The target was outer membrane protein assembly factor BamE from Rhodocyclales.

Target sequence: MNRFMRLICTLASLLGIAGCDVVNMQEIKPGVTTGYEVRDRMGAPNTEWRNADGTVTWEYSRQPEGVECFMITIGSDNVVKAVEQVITPANMARIQPGWTKEQVRRLLGKQRSVETFRLKNEEVWDWKIPTEQDLASYFNVHFDINGVVLRTSKSHKVGP

Starting minibinder sequence: MPRLSPRGRRAYDLYQRLRREGRATYLTLYTDSDGSDDDVLPYFYDADGTISDFEEVIEEIEQ

Folding the sequences together gives this model.
Amino acid sequence: MNRFMRLICTLASLLGIAGCDVVNMQEIKPGVTTGYEVRDRMGAPNTEWRNADGTVTWEYSRQPEGVECFMITIGSDNVVKAVEQVITPANMARIQPGWTKEQVRRLLGKQRSVETFRLKNEEVWDWKIPTEQDLASYFNVHFDINGVVLRTSKSHKVGP
Amino acid sequence: MPRLSPRGRRAYDLYQRLRREGRATYLTLYTDSDGSDDDVLPYFYDADGTISDFEEVIEEIEQ
């Protein structure tokens, strides 16, 4: 395990409930693991989503410090149906102009921050993503004043 | 450091000056998800995280 990965795991452990997500994701098995075991391993989700098919999705966002968000779907039988790390290029590419804030929140989970671009009358949500080209990197969704997606962008932080 | 467009390079050069002058601590460069640099918007943050006035900065980097 490289030094950088150990630092990430140590920082997550200092938060207490984030634990070692790599180990937990390996041990949570769709069709086998119960919701009780998910709660034992990961604690309470930051958000719970009710789905039209009667399932419930538990959101475990590692924003703002981390780059992941885990969505764990629990069937009505209290058995895990799906486990996903949702902050991915495939999911980010699904966001289209016309989407609502709720659709974006359900797709990517809790954002890292909210900024207002006063001169453009836009609200911008960002999510931390894995470092690109040695820079802290973010995926952004720009909303108009009605909370409707205008476009997406990436941003990179230069400096400390 | 990624390869920068001309606008991105001007923003980076401006940031370096402002940092040396103590007027900025970091720069955030926004690009469209399709990789276009036409809408690059640098945001300069001072030591306490206050955002600098971008309109005057944008005009400088567009020249």

All structures and binding effects described here came from computation, not measurement.

## Design 1: L27A + S33K

With L27A + S33K, predicted binding appeared unaffected. In the binder's first strand, Ala27 kept the backbone hydrogen bond to the target's Val158 but lost leucine's packing. In the following loop, Lys33 gave up serine's hydrogen bonds to target Thr152 and Ser153. A new contact between binder Tyr15 and target Gly159 may have offset these losses. The starting binder remained the parent sequence.

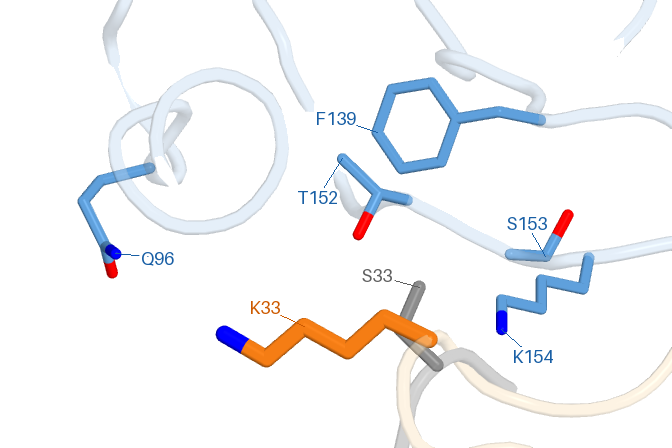
S33K near target Thr152, Ser153 and Lys154, with the old side chain gray, the new one orange and target residues blue. Only one of the repeated predictions is pictured each time, with dashes for its possible hydrogen bonds; only those that persist from model to model count as bonds in the text.

## Design 2: T28V + T31Q

For T28V + T31Q, the predicted outcome was a large gain of affinity. The contacts did not explain it: in the first strand, binder residue 28 still only grazed the target, and residue 31 kept its backbone bond to target Lys154. Binder Ser33 and Glu55 even lost some packing. Neither replacement could be credited alone, and both entered the parent sequence.

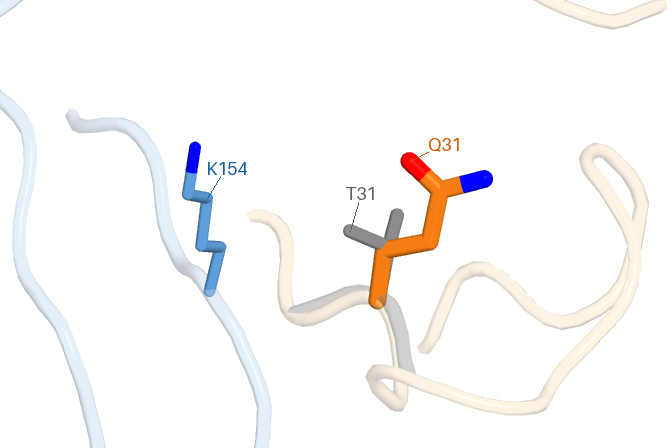
T31Q beside target Lys154.

## Design 3: V28Y + Q31Y

Given V28Y + Q31Y, the binder was expected to bind worse. Tyr28 lay against the target's Tyr138 and Lys157, and Tyr31 against its His156, but binder Ser33 lost its bonds to the backbone of target Thr152. Two bulky rings may have disturbed the pairing between binder and target strands. The pair was dropped.

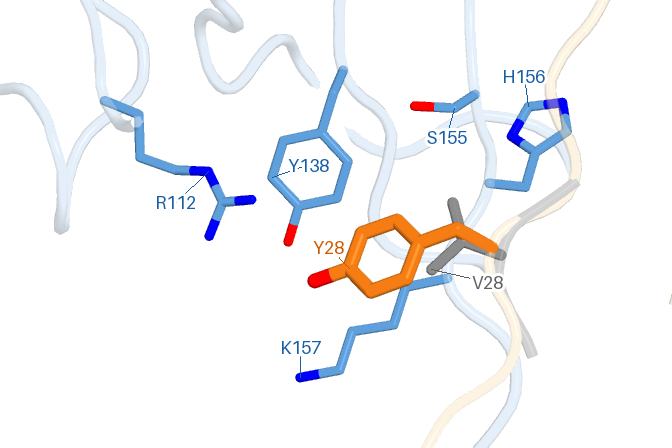
V28Y near target Tyr138, His156 and Lys157.

## Design 4: I61L

I61L had no expected effect on affinity. Neither isoleucine nor leucine at this spot in the binder's second helix made lasting contact with the target, and the parent sequence stood.

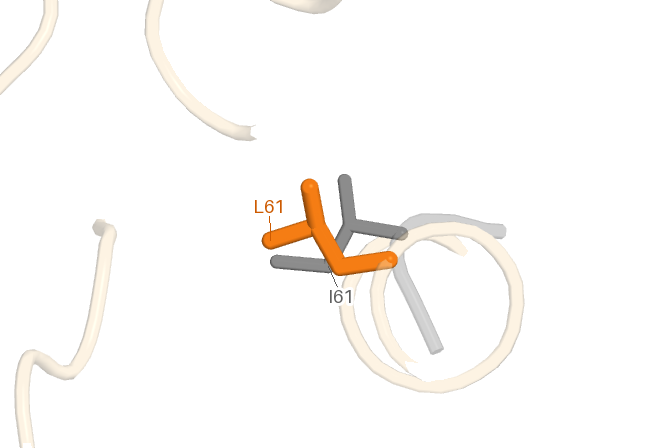
I61L, with no target residue close enough to draw.

## Design 5: Y30R + Y43V

With Y30R + Y43V, predicted binding appeared greatly diminished. Tyr30, in the binder's first strand, had rested on the target's Phe117, Asn140 and Ser155. Arginine still reached Phe117, touched Ser153 and hydrogen-bonded to Ser155, but left Asn140. In the second strand, the smaller Val43 also retained contact with target Phe117. That phenylalanine probably favored aromatic neighbors, though the two replacements' effects could not be separated. Both tyrosines stayed.

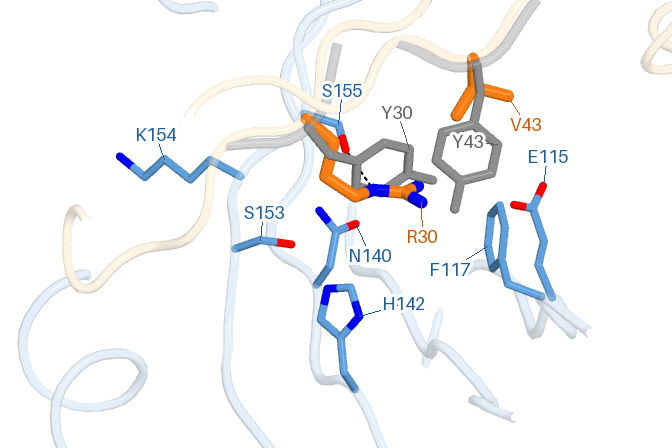
Y30R + Y43V around target Phe117, Asn140 and Ser155.

## Design 6: V28T + S33D

The prediction for V28T + S33D was a loss of affinity. Binder Thr28, like valine, only skimmed the target. Asp33 still hydrogen-bonded to target Thr152, but no longer to its backbone, and binder Leu27 and Ile51 lost hydrophobic contacts. Either the more polar strand or the newly charged loop could have been responsible, and neither was kept.

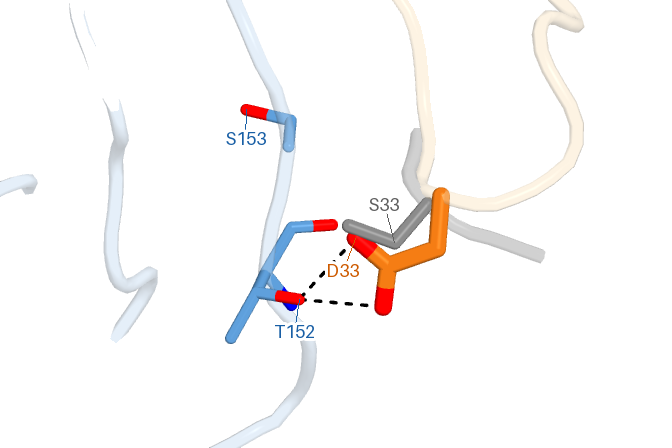
S33D beside target Thr152 and Ser153.

## Design 7: L41Q

Given L41Q, the binder was predicted to bind better. Leu41, in its second strand, had leaned on the target's Lys120, whereas glutamine hardly reached it. A polar amide plausibly suited the surroundings of a charged lysine better than a greasy side chain did. L41Q joined the parent sequence.

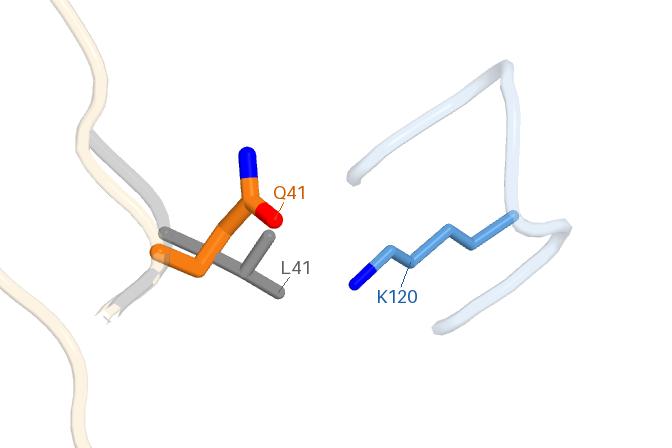
L41Q beside target Lys120.

## Design 8: L4F + D46F

The computed effect of L4F + D46F on affinity was beneficial. Leu4, in the binder's opening loop, had lacked a stable partner, but the larger phenylalanine reached the target's Leu135. Position 46, in the second strand, stayed off the target. The new hydrophobic contact was a plausible cause, although L4F was never tried alone. Both replacements were carried forward.

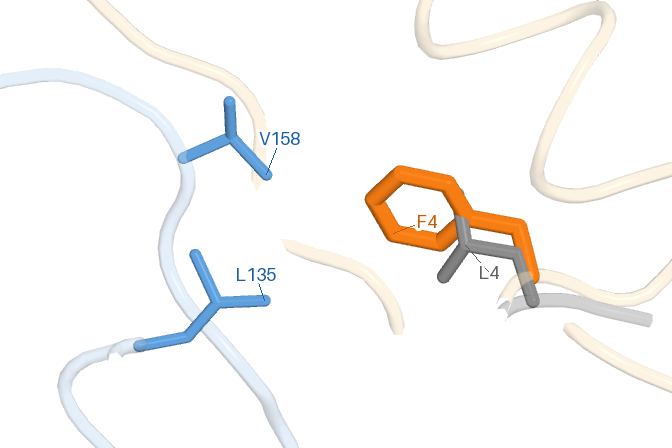
L4F near target Leu135 and Val158.

## Design 9: T25V + Y26S

Modelled binding appeared unchanged in the presence of T25V + Y26S. Early in the binder's first strand, residue 25 remained at the fringe of the interface, while Ser26 preserved tyrosine's contacts with target Lys157 and Gly159. This ring therefore seemed dispensable, but the parent sequence was retained.

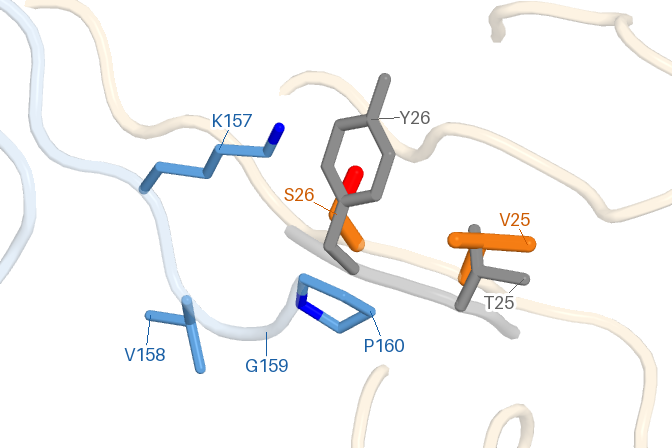
T25V + Y26S along target Lys157 to Pro160.

## Design 10: D53T

For D53T, the prediction was no change in affinity. The replacement removed a negative charge from the binder's third strand, where neither side chain engaged the target. It was not adopted.

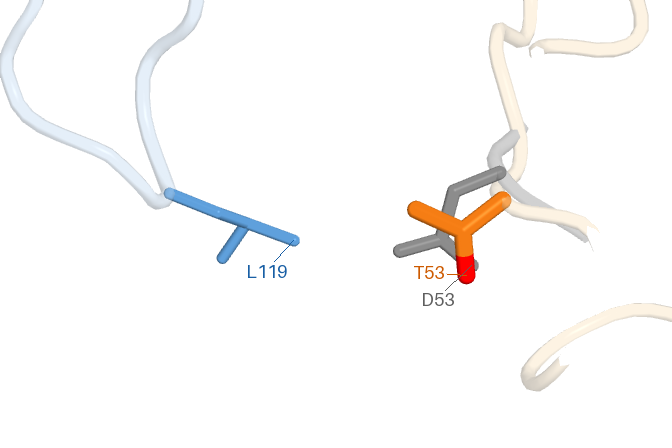
D53T with target Leu119.

## Design 11: Y15R + S33H

A binder carrying Y15R + S33H was expected to bind worse. Tyr15, in its first helix, had covered the target's Val158, which the charged arginine merely brushed. His33 kept the backbone-to-backbone bond with target Thr152 but lost serine's other contacts there. Since lysine had been tolerated at position 33 in design 1, the lost tyrosine seemed the likelier cause. Neither replacement was kept.

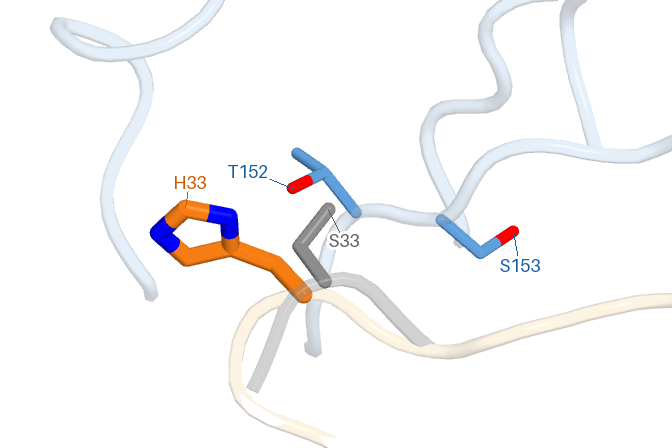
S33H beside target Thr152 and Ser153.

## Design 12: Y43A

Y43A had a detrimental effect on predicted affinity. Alanine was too short to reach from the binder's second strand to the target's Phe117, as tyrosine had. This single replacement supported the idea that covering Phe117 mattered, and Tyr43 stayed.

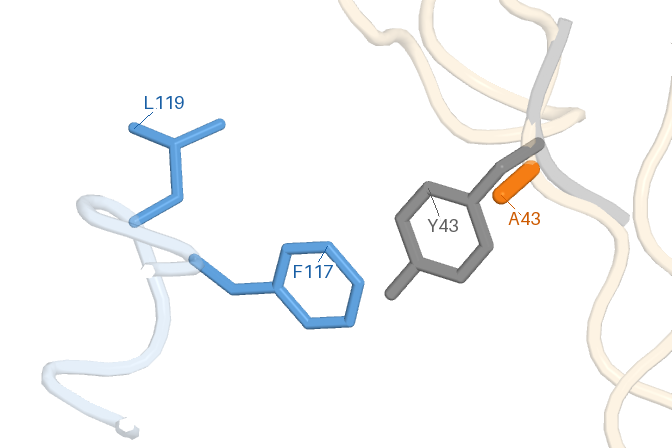
Y43A near target Phe117 and Leu119.

## Design 13: T25V + E62Q

With T25V + E62Q, computed binding appeared unaffected. Binder Val25, like the similarly shaped threonine, only grazed target Gly159 and Pro160, and position 62 in the second helix remained outside the interface. The parent sequence stood.

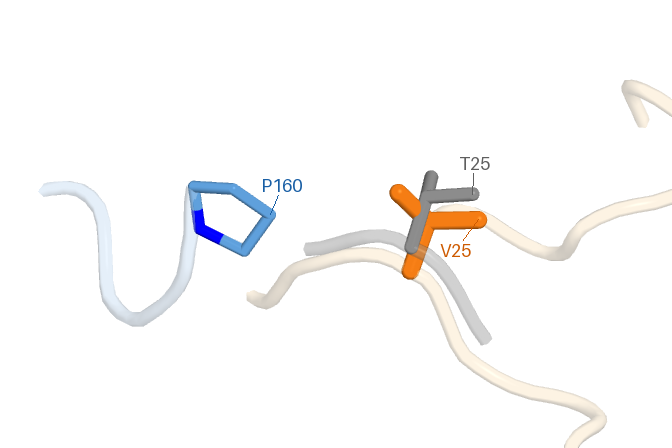
T25V beside target Pro160.

## Design 14: G35A + D53T

The predicted outcome of G35A + D53T was unchanged affinity. Neither the binder's loop position 35 nor its strand position 53 held on to the target, before or after, and the pair was set aside.

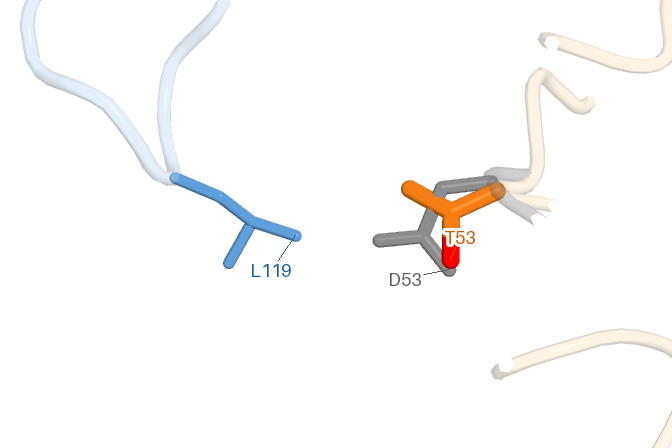
D53T shown with target Leu119.

## Design 15: P2A + Q31Y

Given P2A + Q31Y, the binder was expected to bind no differently. In its opening loop, Ala2 touched target Leu135 as proline had. Tyr31 kept the backbone bond to target Lys154 and added contact with His156, to no net benefit. This tolerance suggested that design 3 had suffered from V28Y, or from the two rings together. The parent sequence was unchanged.

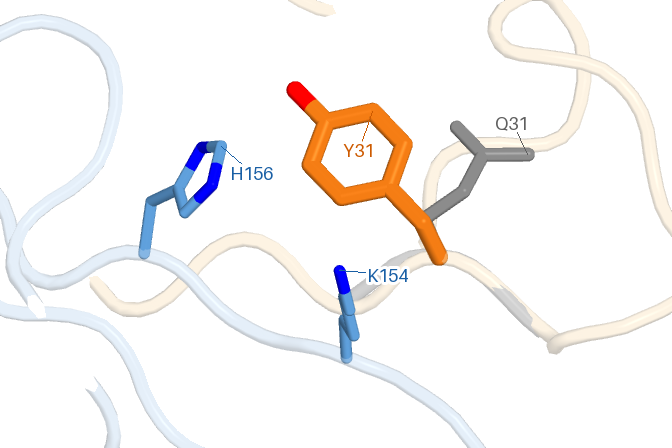
Q31Y near target Lys154 and His156.

## Design 16: V28Q + Q31L

The expected effect of V28Q + Q31L on affinity was detrimental. The new side chains met the target's Lys157 and His156, respectively. However, binder Asp32 lost a salt bridge to target Arg151, and Ser33 lost its backbone pairing with target Thr152. As in design 3, extra packing along the strand may have come at the cost of bonds at its end. Both replacements were dropped.

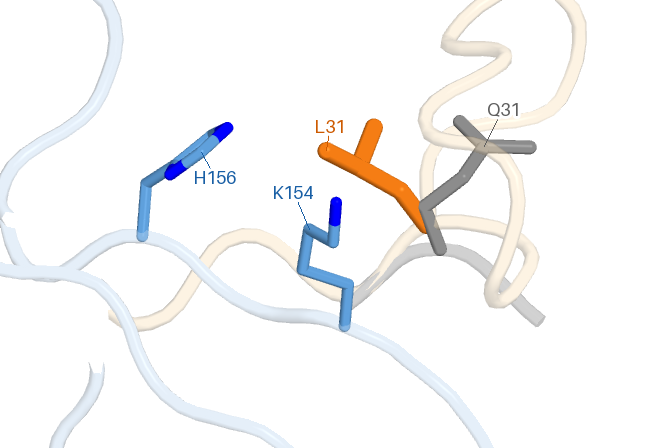
Q31L near target Lys154 and His156.

## Design 17: Y15D

In the presence of Y15D, predicted binding appeared diminished. The short, charged aspartate in the binder's first helix scarcely reached the target's Val158, and binder Phe4 shifted from target Leu135 to that valine. Together with design 11, this suggested that Val158 favored a large, uncharged partner here. Tyr15 was retained.

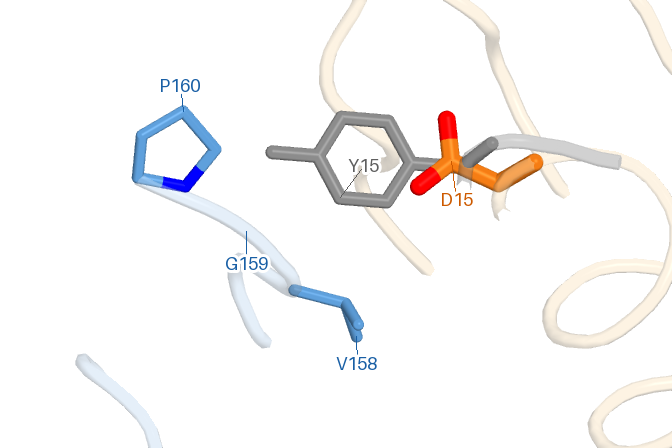
Y15D near target Val158, Gly159 and Pro160.

## What the predictions favored

The best overall was design 8, carrying L4F + T28V + T31Q + L41Q + D46F. It was predicted to bind far better than the starting binder, and its interface was modelled with confidence.

Final sequence: MPRFSPRGRRAYDLYQRLRREGRATYLVLYQDSDGSDDDVQPYFYFADGTISDFEEVIEEIEQ

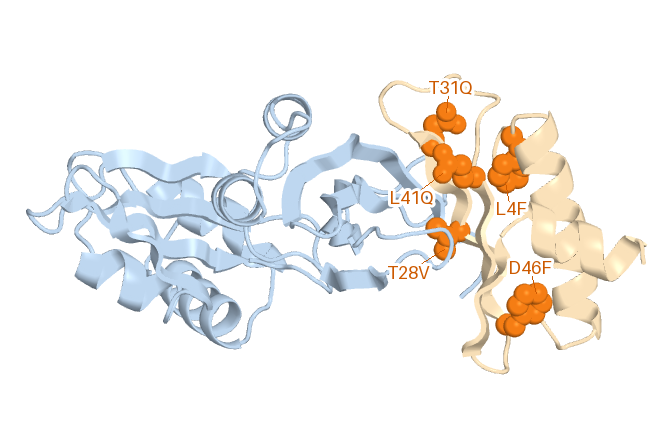
The final complex, with the target pale blue, the binder pale orange and side chains that differ from the start as orange spheres.

The predictions favored a binder strand paired with the target's, using backbone bonds from binder Leu27, Leu29 and Gln31 to target Val158, His156 and Lys154. At its end, an acidic Asp32 met target Arg151 and a small, polar Ser33 bonded to target Thr152, although serine was not always essential. Valine, a good strand former, seemed preferred at binder position 28: every design that replaced it fared worse, though each carried a second change.

Around that strand, the predictions favored aromatic side chains over the target's hydrophobic ones: binder Tyr30 and Tyr43 on Phe117, Tyr12 and Tyr15 on Val158, and probably Phe4 on Leu135. Near target Lys120, polar glutamine was preferred to leucine at binder position 41.

The changes to avoid were a charge at binder position 15, loss of the rings facing target Phe117, and larger side chains at positions 28 and 31 together. Replacements at binder positions 25, 26, 35, 53, 61 and 62 made little predicted difference.